An exposed edge of β-sheet poses a particular chemical problem: its backbone groups can already hydrogen-bond with water, so a binder has to replace that water while fitting its side chains against the surrounding surface. The target here, a CUB domain of the cubilin homolog from Drosophila melanogaster, presents short strands joined by a loop, with a small helix alongside. The binder is a nanobody (VHH). All structures and outcomes described here are computed predictions, not experimental measurements.

Target sequence: CGSEITASKGLVNITEILKVLPRPNHDCVWTIKVRQGRRIKIDFPDFQLQNNMASGSSDCRNYLLLRNGNDEDSPFLGRGKYCEDVVHEVLNTSSNKAYIKFHFASPPRFLVSFRFE

Starting binder sequence: QVQLVESGGGLVQPGGSLRLSCAASGFTFDDYAMNWVRQPPGKGLEWVSGISDLGGVETYADSVEGRFTIIRDNDKKMVYLQMTSLKTEDTAVYYCAREKRKGILSSEGTWAVEGQGTQVTVSS

Predicted structure:
């Protein structure tokens, strides 16, 4: 689940992707690479992860992980892990690469998409 | 062998709407991102929009963003382009094209045009 993206901008509708792949405990990974010397702006047209806390824990059931680079060892982008009810941030990478992971642990109702340019 | 058959073109007035269809066969459709490209009169191919293999990633050229919507149906092996607020500069032959490799979605590159395309003409 996920893809390698070399387009200069687009919208990733995670909610629609997971309607096709409704398997819990699944990670979807997108890597974005734009032209060298350019940076990537990311924002969240839809971000609602209602009732998303794991039982008896402060850990999130579903979350979006953002990294400033193209792999899971890259530094976090922004706060890194996003699992709040609402997110309004606009993020900019320091390079031409971004790594986005969505962890799908259980099926609460949610609306999650991100836009990049 | 890859086959892509475009349809749904026609003559519309500016501001009108039109929905293009692309029927795919000859490959594992669910494994590939799909694109729409167009050829305006007397010009070369111009990329319009792309959609990831599972349909969750959509990309658009600046000239069509907010007006066109790319849609895929993997069960029916179809790609669509819903066009609204059409302009005379949208006049072109429209083609669908498969992405070159699995797991990639690109807005730049060389596209292999497999079908005859479908003519869209926007004039008053």
């Amino acid at each position: 689940c996920g893809s390698e993206i070399t387009a200069s901008k687009g919208l990733v509708n995670i909610t629609e992707i997971l309607k096709v792949l409704p398997r819990p405990n699944h990670d979807c990974v997108w890597t974005i690479k734009v032209r060298q010397g350019r940076r990537i702006k990311i924002d969240f047209p839809d971000f609602q992860l209602q009732n998303n806390m794991a039982s008896g824990s402060s850990d999130c059931r579903n979350y979006l992980l953002l990294r400033n680079g193209n792999d899971e060892d890259s530094p976090f982008l922004g706060r890194g892990k996003y699992c709040e009810d609402v997110v309004h941030e606009v993020l900019n990478t320091s390079s031409n690469k971004a790594y986005i992971k969505f962890h799908f642990a259980s099926p609460p109702r949610f609306l999650v998409s991100f836009r990049f340019e | 062998q890859v086959q892509l058959v475009e349809s749904g073109g026609g003559l519309v007035q500016p501001g009108g709407s039109l929905r293009l269809s692309c029927a795919a066969s000859g490959f594992t459709f669910d494994d590939y991102a799909m694109n729409w490209v167009r050829q305006p009169p007397g010009k070369g191919l111009e990329w319009v929009s792309g959609i990831s293999d599972l349909g969750g990633v959509e990309t658009y050229a600046d000239s069509v963003e907010g007006r066109f919507t790319i849609i895929r149906d993997n069960d029916k092996k179809m790609v669509y382009l819903q066009m609204t607020s059409l302009k005379t500069e949208d006049t072109a032959v429209y083609y669908c094209a498969r992405e070159k490799r699995k797991g990639i979605l690109s807005s730049e590159g060389t596209w292999a045009v497999e079908g005859q395309g479908t003519q869209v003409t926007v004039s008053s």

Numbering is sequential along each chain and follows no antibody scheme. In the starting design, binder G56 and E58 of CDR2 pair backbone to backbone with target N13 and L11, while binder G103 and L105 of CDR3 pair with the stretch from target E4 to T6. Binder D62 and E65 form salt bridges with target K9. Each variant makes one swap in the binder and is compared with the template, meaning the best design so far.

## Variant 1: L105N

Binder L105 makes backbone hydrogen bonds with target E4 and T6. The predicted effect of L105N is a probable impairment, so the starting design remains the template.

The variant cannot be placed reliably on the target, leaving its contacts unknown. Asparagine is polar and a poor strand former, and either property could undermine the pairing.

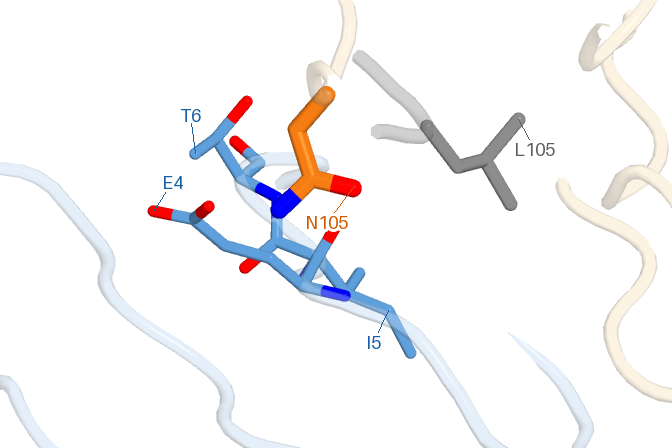
L105N is overlaid on the template's pose beside target E4, I5 and T6, with the old side chain gray, the new one orange and target residues blue. Dashes in these pictures mark polar contacts in a single prediction; the text goes by what most predictions agree on, which may be fewer bonds.

## Variant 2: L105I

L105I exchanges the same leucine, paired with target E4 and T6, for its β-branched isomer. The swap leaves the modelled hold on the target tighter, and this variant becomes the template.

Binder I105 keeps the backbone bonds and also rests against target I5, while binder I104 gains contact with target E4. Branching at the β-carbon favors an extended backbone, so isoleucine probably steadies the pairing while supplying nonpolar surface.

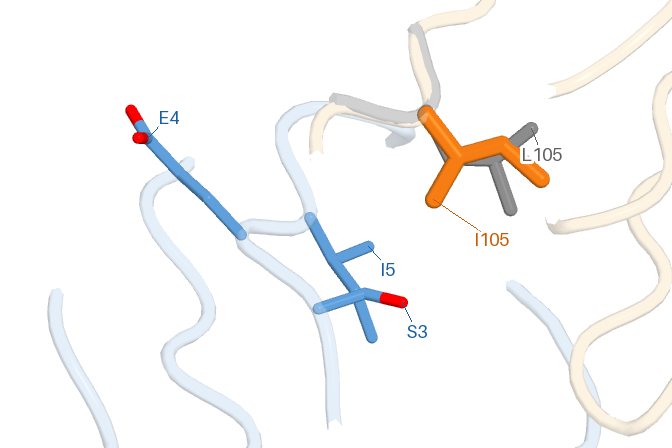
L105I is shown with target S3, E4 and I5.

## Variant 3: I105Q

I105Q puts a flexible amide where isoleucine pairs with target E4 and T6 and touches target I5. Predicted binding strength seems far lower than for the template, which keeps I105.

No dependable bound arrangement emerges. As with asparagine, the likely difficulty is a polar group at a position that prefers hydrocarbon.

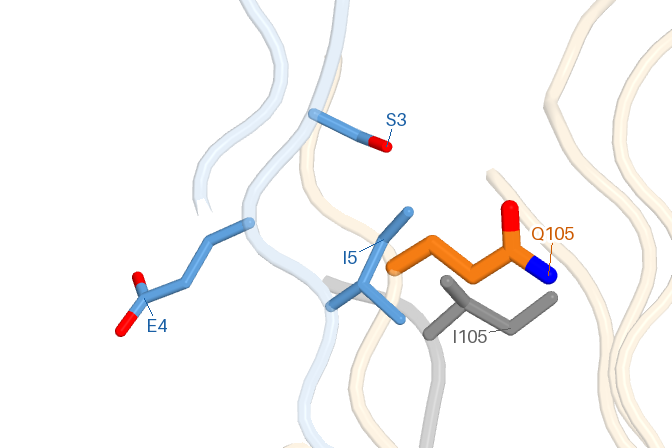
I105Q appears beside target S3, E4 and I5.

## Variant 4: V57Y

Binder V57 lies between the two backbone-paired residues of CDR2 and leans on target V12. V57Y is computed to be a probable impairment, and valine stays.

The position of the variant on the target is uncertain. A tyrosine ring may be too large to fit while the neighboring backbones remain paired.

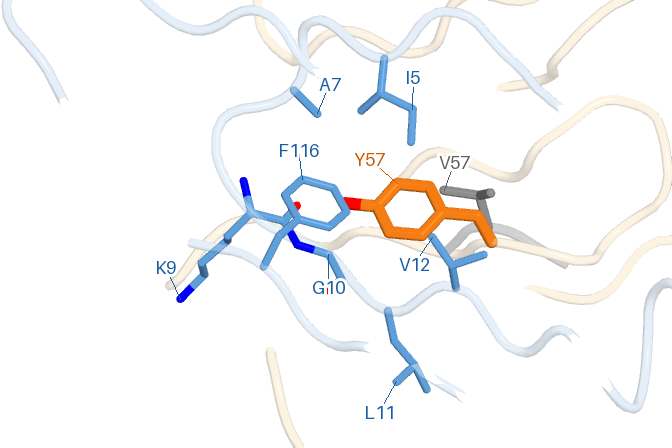
V57Y is overlaid on the template's pose, near target I5, L11, V12 and F116.

## Variant 5: E108R

E108R reverses the charge of a CDR3 residue that has no consistent contact with the target. It leaves the predicted hold looser than the template's and is not kept.

The model settles on no clear complex, so contacts do not explain the result. Arginine might disturb the loop's shape or meet unfavorable positive charge nearby.

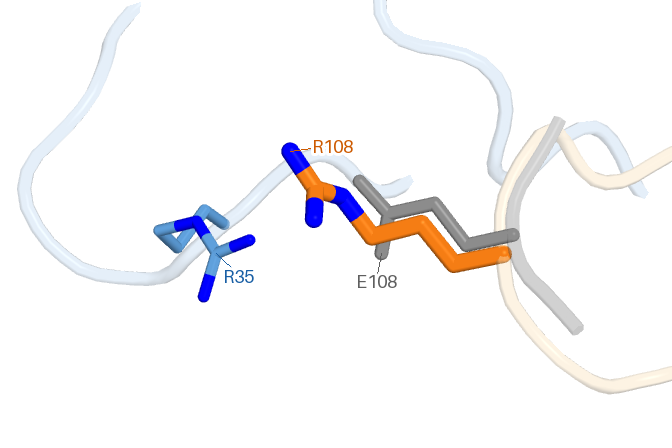
E108R is shown with target R35.

## Variant 6: S106D

S106D replaces a CDR3 serine that hydrogen-bonds to target T6. Binding is expected to be weaker than for the template, so serine remains.

There is no trustworthy placement from which to read new contacts. Aspartate's side chain cannot donate a hydrogen bond as serine's can, and its charge is costly to remove from water, so either could be responsible.

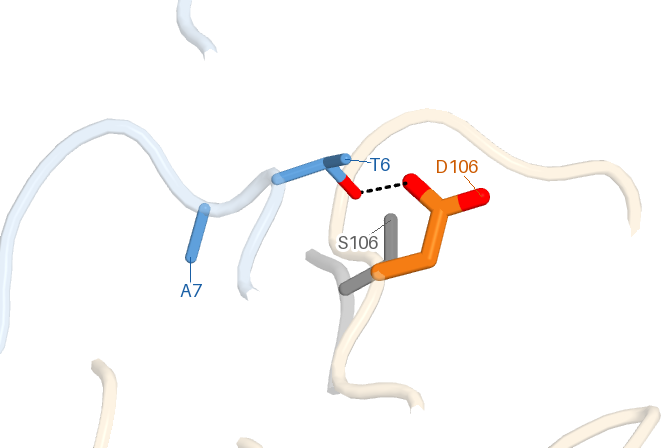
S106D appears next to target T6 and A7.

## Variant 7: V57W

V57W puts the largest aromatic side chain in place of the valine touching target V12. The prediction is a probable impairment, and a large one, so the template is unchanged.

Again the bound geometry is unresolved. Taken with tyrosine, the result suggests that space at this position is limited.

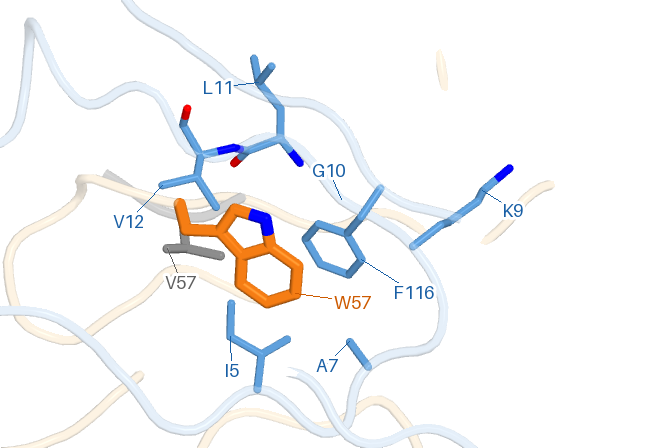
V57W is overlaid on the template's pose, near target I5, L11, V12 and F116.

## Variant 8: E58L

Binder E58 pairs through its backbone with target L11, and E58L trades its carboxylate for a nonpolar side chain. The swap leaves the computed hold much tighter and joins I105 in the template.

Binder L58 keeps the same pairing, while binder L54 shifts from target L21 to V20. These small changes do not readily explain so large a gain. Leucine may simply be easier than glutamate to shield from water beside the nonpolar target L11.

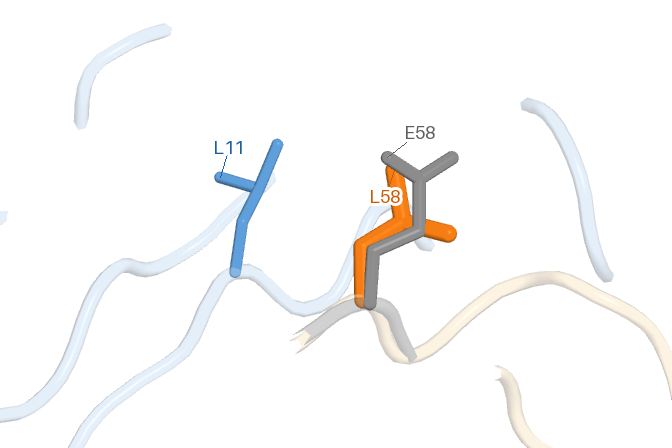
E58L is shown with target L11.

## Variant 9: V57L

In the current template, binder V57 nestles against target I5 and V12. V57L adds one carbon and moves the branch point outward. Modelled binding strength seems far lower than for the template, and valine is retained.

Even this conservative swap yields no reliable complex. Since leucine and both aromatics lose ground, the position probably needs valine's compact, β-branched shape as well as its nonpolar character.

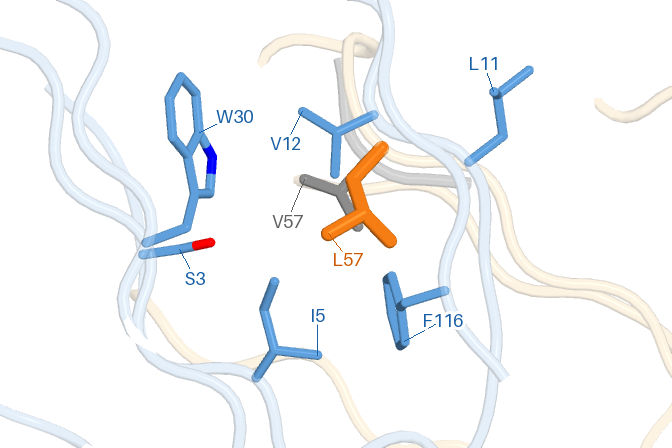
V57L appears among target I5, V12, W30 and F116.

## Variant 10: I105T

I105T keeps the β-branch but introduces a hydroxyl at the residue that pairs with target E4 and T6 and contacts target I5. The model points to a probable large impairment, so isoleucine stays.

Binder T105 preserves the pairing and adds a hydrogen bond involving backbone with target T6, but it no longer touches target I5. Binder I104 also loses target E4, while binder L54 picks up target L21. Branching alone is apparently insufficient, and the extra bond does not seem to repay the added polarity.

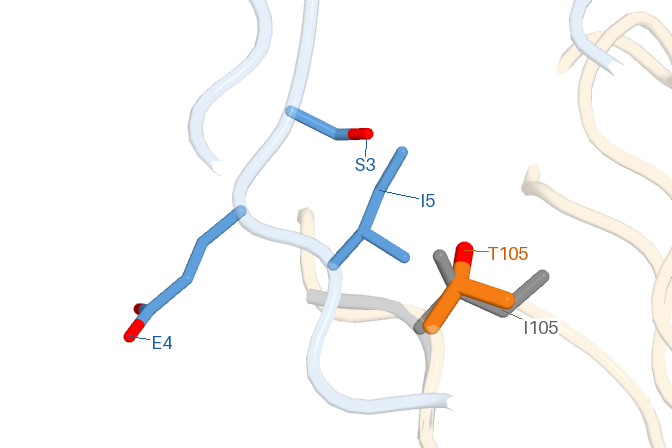
I105T is shown with target S3, E4 and I5.

## Variant 11: G56N

Binder G56 has no side chain and meets target N13 through backbone hydrogen bonding. G56N leaves the predicted hold looser, and the template keeps glycine.

Binder N56 maintains that bond and lies against target N13 and the helix residues E16 and I17. More contact need not help: the amide may give up water without finding good hydrogen-bond partners.

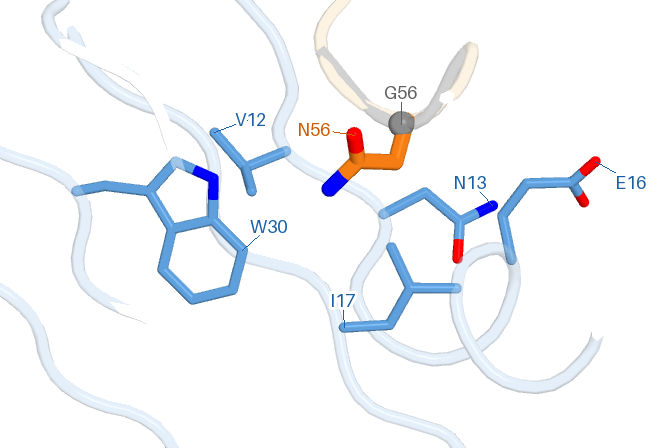
G56N appears with target V12, N13, E16, I17 and W30.

## Variant 12: I105V

I105V trims one carbon from the isoleucine that touches target I5 and pairs with target E4 and T6. Computed binding strength seems level with the template's, and I105 is carried forward.

Binder V105 loses the contact with target I5, but its backbone pairing extends to target A7. The two changes may offset each other. Across this position, the likeliest preference is for a side chain that is both nonpolar and β-branched.

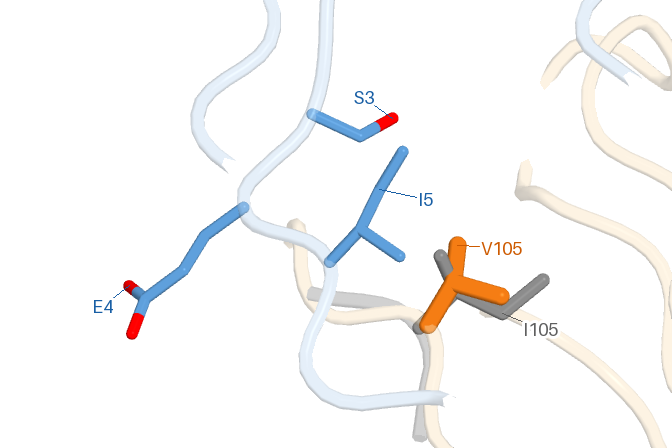
I105V is shown beside target S3, E4 and I5.

## Variant 13: E108D

E108D shortens an acidic side chain that only grazes target R35 in the current template. The prediction is a probable wash, so glutamate stays.

Binder D108 has no persistent partner on the target. Set beside the arginine result, this suggests that charge matters more than reach here, although no salt bridge supports that reading.

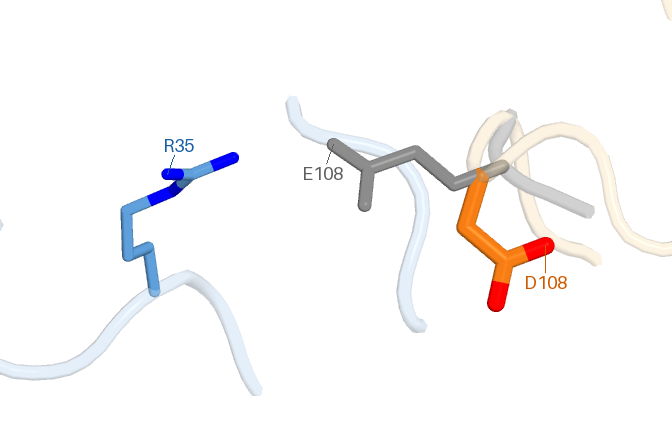
E108D appears with target R35.

## Variant 14: G56Y

G56Y adds a phenol ring at the glycine paired with target N13. It leaves the modelled hold much looser than the template's and is set aside.

The backbone bond survives, and binder Y56 presses on target E16 and I17, while binder L54 loses target V20. Like asparagine, tyrosine meets the helix, where its greater bulk may cause more crowding.

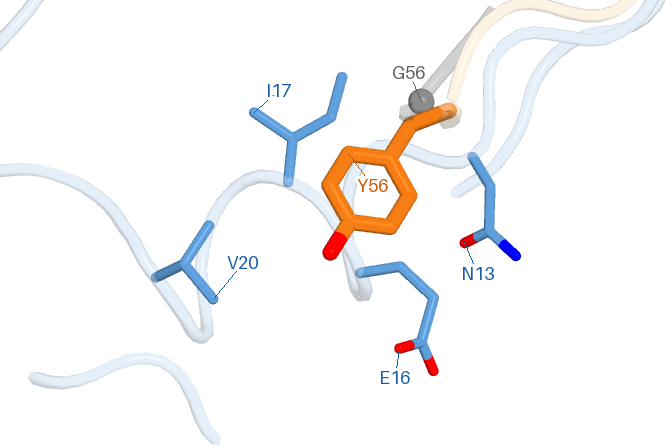
G56Y is shown with target N13, E16, I17 and V20.

## Variant 15: G56I

G56I places a branched hydrocarbon at the same glycine, whose backbone bonds to target N13. Predicted binding strength seems higher than for the template, and the swap is adopted.

Binder I56 keeps the bond and reaches target W30 rather than the helix. Nonpolar contact with that ring, together with isoleucine's preference for strands, plausibly explains the gain. Binder L54 loses target V20 here too, so that loss alone is unlikely to explain the tyrosine result.

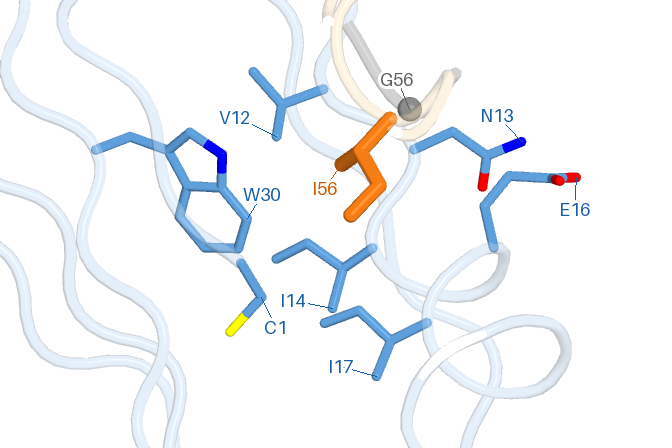
G56I appears among target C1, N13, E16, I17 and W30.

## The resulting design

The best design overall combines L105I, E58L and G56I, and is predicted to bind far better than the start, with a confidently modelled interface.

Final binder sequence: QVQLVESGGGLVQPGGSLRLSCAASGFTFDDYAMNWVRQPPGKGLEWVSGISDLGIVLTYADSVEGRFTIIRDNDKKMVYLQMTSLKTEDTAVYYCAREKRKGIISSEGTWAVEGQGTQVTVSS

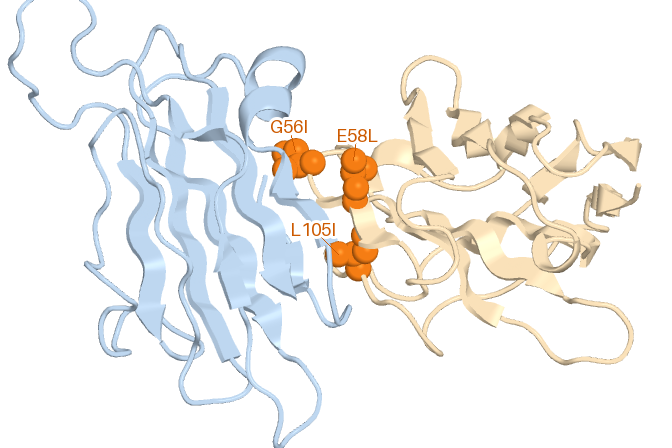
The whole complex shows the target in pale blue and the binder in pale orange, with the G56I, E58L and L105I side chains as orange spheres.

## What this target wants

The predictions favor two stretches of backbone pairing: binder positions 56 and 58 with target N13 and L11, and binder positions 103 and 105 with target E4 and T6. Along these binder segments they favor aliphatic side chains, namely isoleucine at 56 against target W30, valine at 57 against target I5 and V12, leucine at 58, and isoleucine or valine at 105.

Around that core, binder D62 and E65 keep their salt bridges to target K9, and binder T59 and S107 contact target A7, though none of these is varied. Serine is preferred to aspartate at binder position 106, even though its hydrogen bond is not evident in the final complex, and either acidic residue serves at 108.

The binder swaps to avoid, according to the predictions, are polar side chains at 105, enlargement of V57, asparagine or tyrosine at 56, aspartate at 106 and arginine at 108.